# Designing a minibinder against archemetzincin

The target is a bacterial archemetzincin.

Target sequence: MEGLYIALQPFGEVPDEVLEFLRGELPKRLFGIRVRKIKPPPIPKDAYDPSRGQYLSGPLLGSLQLPEGAVKALGVVDEDLYAPGLNFIFGQASLNGIGGIIALVRLRPEFWGERTGDPKALFLLRALKEAVHELSHSFGLRHCPDPSCVMHFSNTIWDTDRKGADFCGRCRSILGARMRDIIAKYKVRNAN

Starting binder: MSESERREEEFARRFREFARRNRDLFRRSERSPELREALRRAIAEFLDNSGLLLDFWGGARPE

This is the structural model for those sequences.
């Protein structure tokens, strides 16, 4: 996987602390693949709904870019997101898609009025869990019934807090196989 | 209409139907930890079977 990477794409203003944390921590869960920040795409103008104060997630997910060498993309936005029929979302991906997107606003403990000894650490850990989860969907993983696995479905932020940032053995094995297959296909495409 | 917009409209239609069928579960889960877990499982299954995987969403409001 030398020269291959995950394209980290901040939409608009995203705290550098989050981006640097993800750059350091994501490879540890993704078999050592590098993470590189790329130029952010513009937030699609039509995605904003002023009556909600939220961005519709689909247009942002659809604007993700895969530059040369990028195998998947991760969008990060410090705005509140929704999908049709839902009040809000923390993140979204398409199974086997080009990547995923995560929204930071509701990951902050202060958003929920939470008291915690280290709100920055909790925020960053939540962002990591979301990022690993959404990227893994793009690699083909579905939700996991193991409540400690990062692929366990979270309906609330507290479900996210109850699970870990790491895979169970089964999901880690599946991810490894998916990543090897994608990397092999990438090398064949670029050899031509 | 973009493919993204088409997929989101299909999701919204299917989610409204899912939510309508499960209206009592959504309502009752607000006061029952056991029903909250049942709701989480039902939503996870719905999402895995959908054409658009949405992950980490809080509090859906059926309409």
């Amino acid at each position: 996987m030398e020269g291959l990477y995950i394209a980290l794409q901040p939409f608009g203003e995203v705290p550098d602390e989050v981006l640097e944390f993800l750059r350091g921590e994501l490879p540890k869960r993704l078999f050592g693949i590098r993470v590189r920040k790329i130029k952010p795409p513009p937030i699609p103008k039509d995605a904003y709904d002023p009556s909600r104060g939220q961005y519709l997630s689909g247009p942002l997910l659809g604007s993700l870019q895969l530059p040369e060498g990028a195998v998947k993309a991760l969008g990060v936005v410090d705005e509140d997101l929704y999908a049709p029929g839902l009040n809000f979302i923390f993140g979204q991906a398409s199974l086997n898609g080009i990547g995923g997107i995560i929204a930071l606003v509701r990951l902050r403990p202060e958003f929920w009025g939470e008291r915690t000894g280290d709100p920055k650490a909790l925020f960053l850990l939540r962002a990591l869990k979301e990022a690993v989860h959404e990227l893994s969907h793009s690699f083909g993983l579905r939700h996991c019934p193991d409540p400690s696995c990062v692929m366990h479905f979270s309906n609330t932020i507290w479900d996210t807090d109850r699970k870990g940032a790491d895979f169970c053995g089964r999901c880690r094995s599946i991810l490894g196989a998916r990543m090897r297959d994608i990397i092999a296909k990438y090398k064949v495409r670029n050899a031509n | 209409m973009s493919e993204s917009e088409r997929r989101e409209e299909e999701f919204a239609r299917r989610f409204r139907e899912f939510a309508r069928r499960n209206r009592d579960l959504f309502r009752r889960s607000e006061r029952s930890p056991e029903l909250r877990e049942a709701l989480r499982r039902a939503i996870a299954e719905f999402l895995d079977n959908s054409g658009l995987l949405l992950d980490f969403w809080g509090g859906a409001r059926p309409e």

Every structure and outcome here comes from computational prediction, and none has been tested in an experiment.

## The helices and the strand region

What does E8->M, in the binder's first helix, do to the starting design?

Result: Predicted binding is essentially unchanged, so the starting design remains the template, the best design so far and the basis for the next mutant. E8 only grazes the target's G58, P84 and Q92. Methionine settles against P84, with no evident benefit.

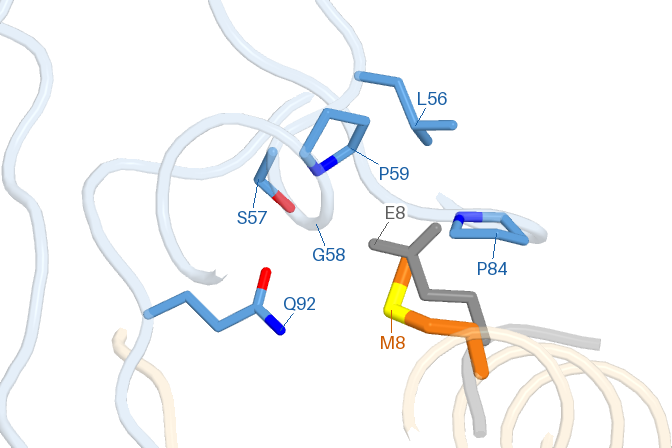
E8->M near target G58, P84 and Q92, with the old side chain gray, the new one orange and target residues blue. Dashes in these pictures mark polar contacts in a single prediction; the discussion ignores those that don't recur across predictions.

How does L39->N, in the second helix, fare?

Result: By the model, this mutant is far less likely to bind. L39 merely brushes the target's N155, yet with asparagine the binder cannot be placed reliably. The leucine may support the binder's own fold.

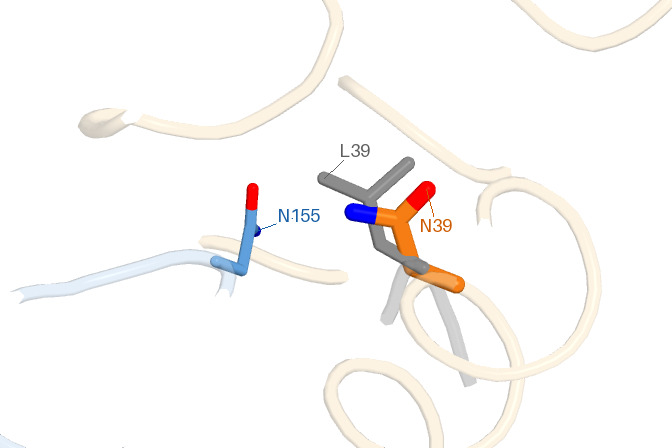
L39->N beside target N155.

What follows from A60->G, in the binder's tail?

Result: The model suggests that binding is probably less likely. A faint touch on the target's L86 gives way to one on N155. These contacts explain little, though glycine may loosen the tail.

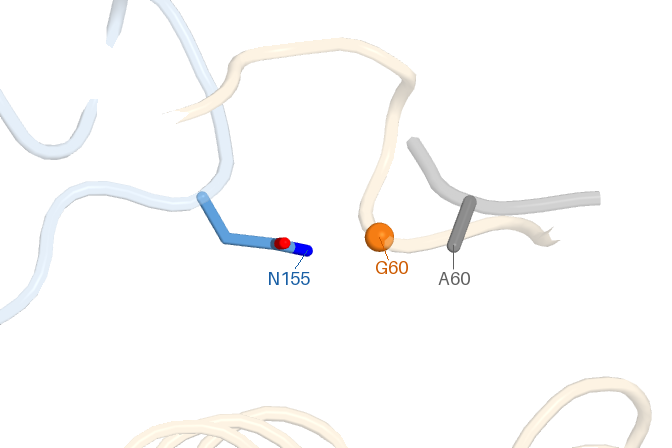
A60->G near target N155, with the old binder laid onto the new pose.

What happens with F56->I, in the binder's strand?

Result: The modelled chance of binding stays about level. F56 skims the target's E134, F153 and S154, whereas isoleucine lies against L86, I89 and Q92. The binder's W57 gains contact with target F90 and S154, but the rearrangement brings no advantage.

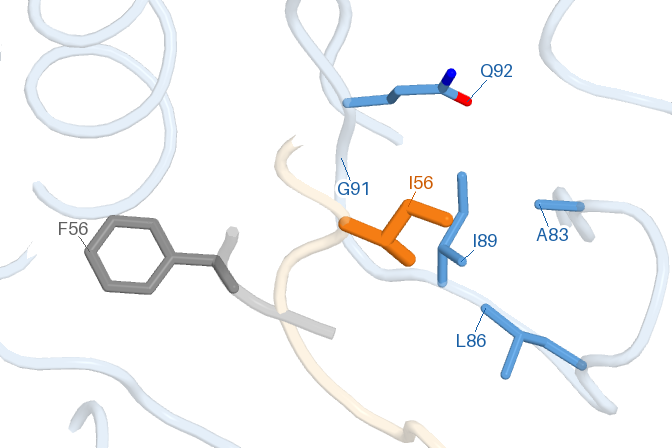
F56->I with target L86, I89 and Q92, the old binder laid onto the new pose.

What about L39->S?

Result: The model rates this mutant less likely to bind. Serine makes no lasting target contact, and the binder's R40 stops resting on target H152, although other contacts appear. Both polar replacements fare worse than leucine, which fits a structural role for its hydrophobic side chain.

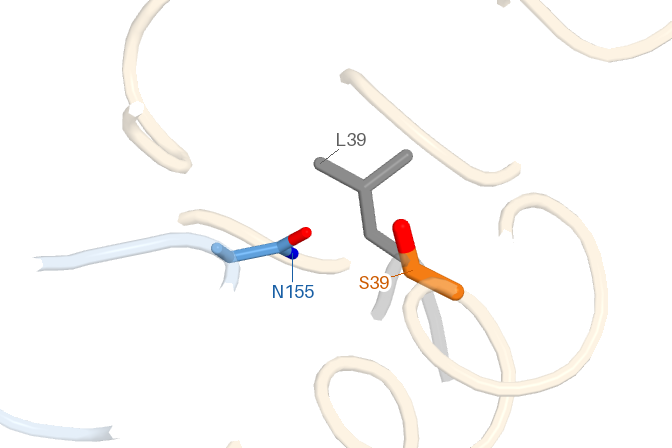
L39->S near target N155.

How does the strand respond to D55->Y?

Result: This mutant is more likely to bind, by the model, and becomes the template. D55 pairs its backbone with the target's G91 and hydrogen-bonds to H133, but sits near the like charge of E134. Y55 instead pairs with A93, lies against L95, H137 and H143, and hydrogen-bonds to R142.

Target A93 previously paired with the binder's L53, so the strand appears to slide by two residues. The binder's G59 and A60 also gain backbone hydrogen bonds to target N155. Charge relief, ring contacts and the new alignment may all contribute.

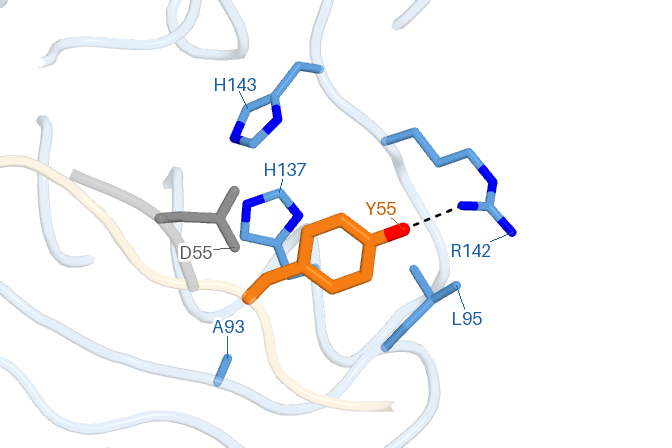
D55->Y with target A93, L95, H137, R142 and H143, the old binder laid onto the new pose.

On this template, what does R40->Y do in the second helix?

Result: Binding becomes less likely in the prediction. R40 rests on the target's H152 and F153 and hydrogen-bonds to H152. Tyrosine keeps F153, reaches N155 and hydrogen-bonds to D159, but leaves H152. A long, flexible, positive side chain seems to suit this spot better than a rigid ring.

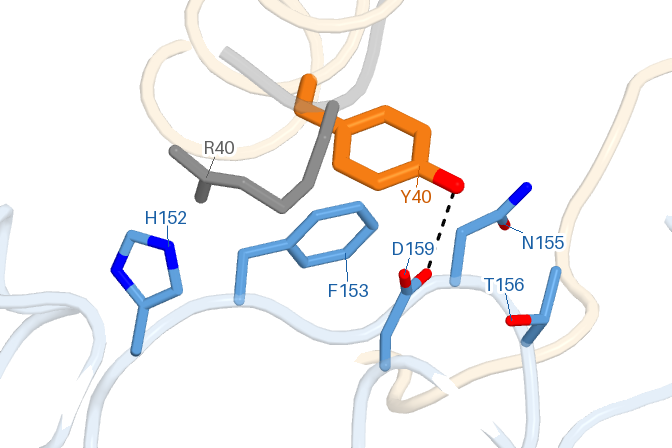
R40->Y among target H152, F153, N155 and D159.

Further along that helix, what comes of L47->K?

Result: The predicted likelihood of binding falls sharply. L47 nestles against the rings of the target's H143 and F153, while the lysine mutant has no dependable placement. Burying a charge in this hydrophobic contact is a plausible cause.

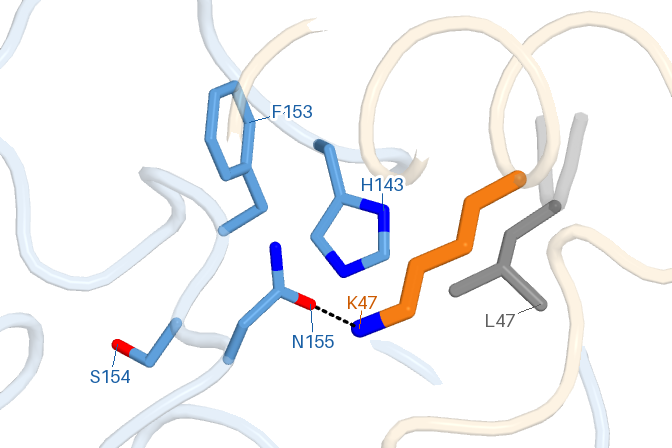
L47->K near target H143 and F153.

Back in the strand, what is the effect of W57->Q?

Result: The model finds this mutant far more likely to bind, and it takes over as the template. Glutamine keeps tryptophan's backbone pairing with the target's F90 and G91 and its contacts with F90, E130, H133 and S154. It gives up T160 but adds hydrogen bonds to E130, H133 and the backbone of S154.

A slim amide that both donates and accepts hydrogen bonds apparently suits this polar pocket better than a bulky ring. Nearby, the binder's G59 gains a backbone bond to target N87.

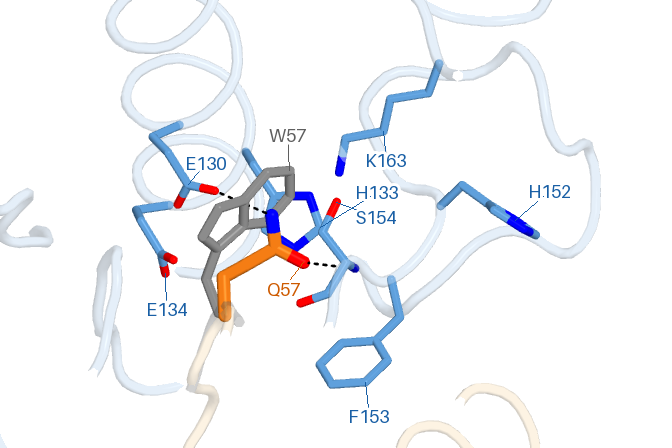
W57->Q among target E130, H133 and S154.

## The target's G85 loop and the strand site

With Y55 and Q57 in place, how does R61->D in the tail fare?

Result: The mutant is about as likely to bind as the template, by the model, and is not carried forward. R61 lightly touches the target's G85, L86 and N87. D61 bonds to N87 through its backbone, while the binder's E63 loses contact with G85. Charge at position 61 seems to matter little.

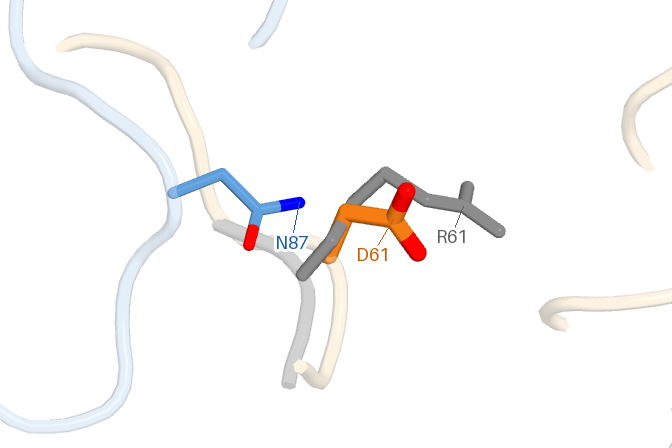
R61->D beside target N87.

What does F15->W do in the first helix?

Result: It leaves the binder less likely to bind, according to the model. Like phenylalanine, tryptophan covers the target's G85 and L86, and it adds a hydrogen bond to the G85 backbone. However, the binder's R40 loses contact with target D159, so the larger ring may nudge the helices out of position.

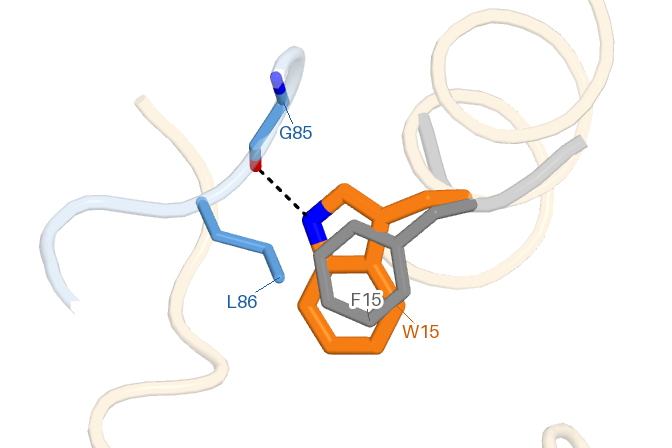
F15->W against target G85 and L86.

And F15->A?

Result: Here the model makes binding far less likely. Alanine loses the target's L86 and hardly reaches G85, and the backbone bond between binder G59 and target N87 disappears. The phenyl ring probably supplies hydrophobic contact that steadies the binder against this loop.

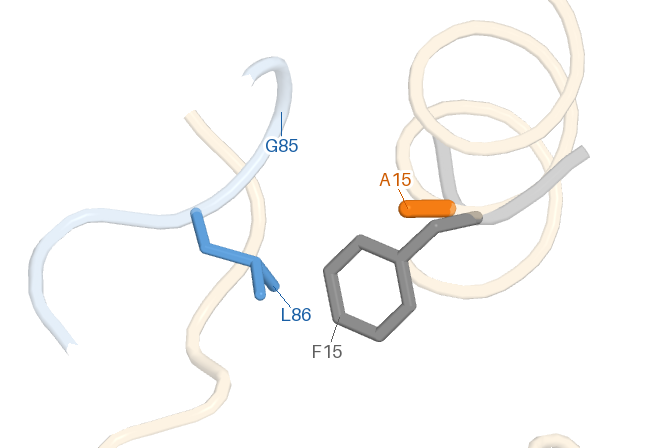
F15->A near target G85 and L86.

What happens with E63->Q, at the binder's C-terminus?

Result: The prediction hardly moves. E63 forms a salt bridge with the target's R52 and rests on G85, whereas glutamine only skirts these and neighboring residues. The salt bridge appears dispensable, as exposed ones often are.

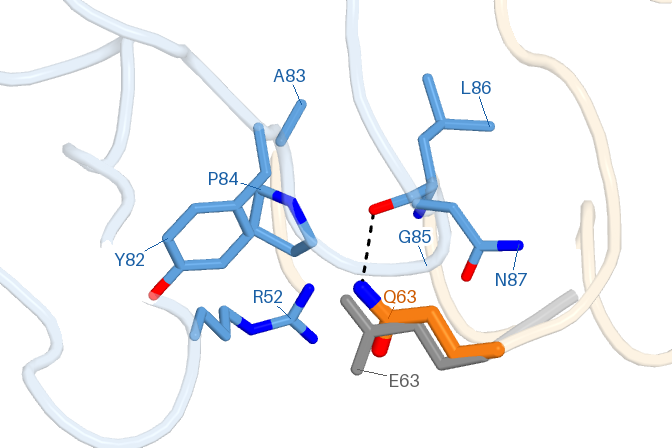
E63->Q near target R52, G85, L86 and N87.

How does Y55->H compare with the template?

Result: By the model, the histidine mutant is less likely to bind. It retains backbone pairing with the target's A93 and contact with H137, but loses L95, H143 and the hydrogen bond to R142. The binder's L53 also stops resting against L95. The smaller ring seems unable to span the site.

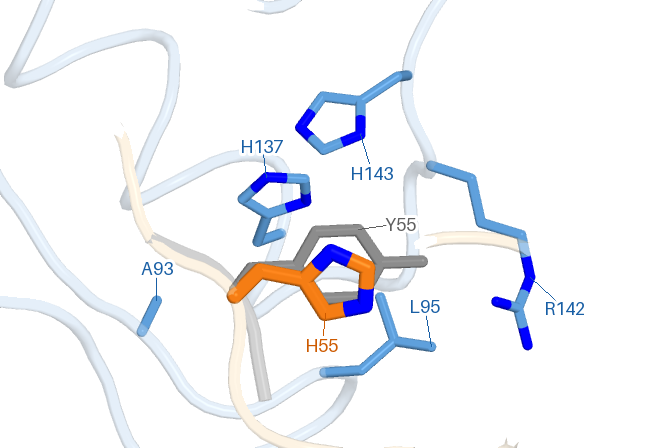
Y55->H with target A93, L95, H137, R142 and H143.

What does histidine do in the first helix, as F15->H?

Result: The modelled likelihood of binding drops. Histidine keeps the target's L86 but not G85. The binder's R40 trades its bonds to target H152 and F153 for a salt bridge with D159. With larger, smaller and more polar replacements all faring worse, phenylalanine seems to offer the best balance of size and hydrophobicity.

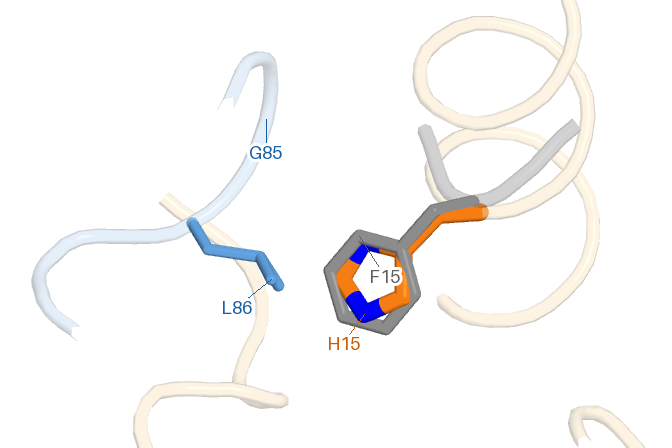
F15->H near target G85 and L86.

What is the outcome of Y55->E?

Result: This mutant is predicted to be less likely to bind. Like histidine, glutamate keeps the target's A93 and H137 but misses L95, H143 and R142. The binder's D48 also loses its bond to the H143 backbone. Since both replacements preserve the pairing with A93, tyrosine's side chain probably matters in its own right.

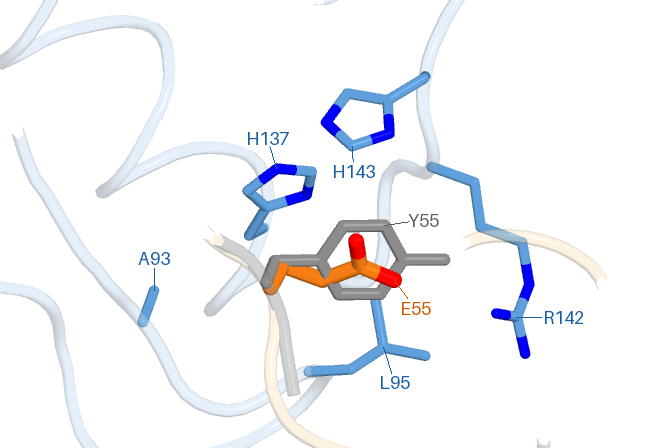
Y55->E with target A93, L95, H137, R142 and H143.

What does P62->D do in the tail?

Result: The model judges binding less likely. P62 just brushes the target's G85 and N87, and aspartate keeps no stable contact. The binder's E63 also lets go of target R52 and G85, though E63->Q suggests that this loss alone costs little. Proline's stiffness may help position the tail.

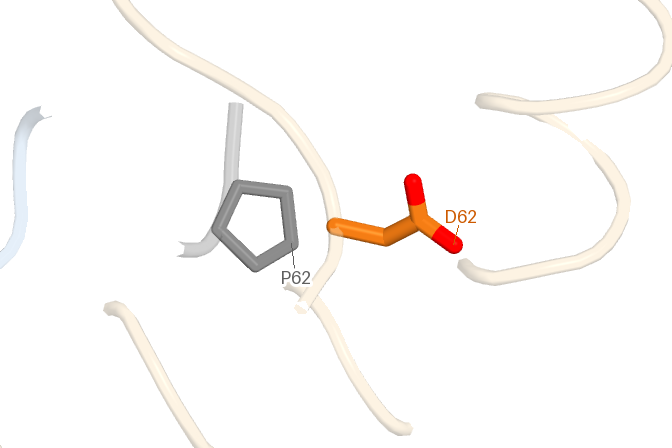
P62->D, with the old binder laid onto the new pose and no target residue close enough to be drawn.

## What the target wants

The best design carries D55->Y/W57->Q. By the model, it is far more likely to bind than the starting design, and its interface is predicted with confidence.

Final binder: MSESERREEEFARRFREFARRNRDLFRRSERSPELREALRRAIAEFLDNSGLLLYFQGGARPE

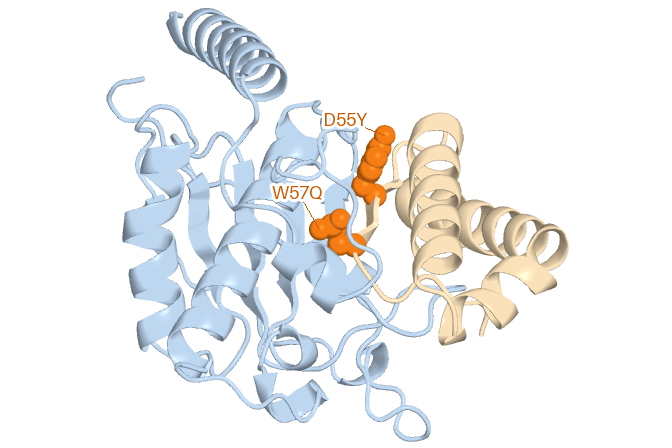
The whole final complex, with the target pale blue, the binder pale orange and the side chains that differ from the start as orange spheres.

The predictions favor a binder strand that pairs with the target's F90, G91 and A93. Position 55 prefers tyrosine, whose ring and hydroxyl reach target L95, H137, H143 and R142. Position 57 prefers glutamine, which hydrogen-bonds within the pocket of target E130, H133 and S154.

On the helices, they favor phenylalanine at 15 against target G85 and L86, arginine at 40 beside H152 and F153, and leucine at 47 against H143 and F153. The binder's L39, P62 and probably A60 are worth keeping despite their sparse target contacts, perhaps because they maintain its shape. Positions 8, 61 and 63 tolerate the mutations tried, as does 56 in the starting design.

The predictions argue against polar residues at 39, lysine at 47, acids or histidine at 55, tryptophan at 57, and making the side chain at 15 larger, smaller or more polar.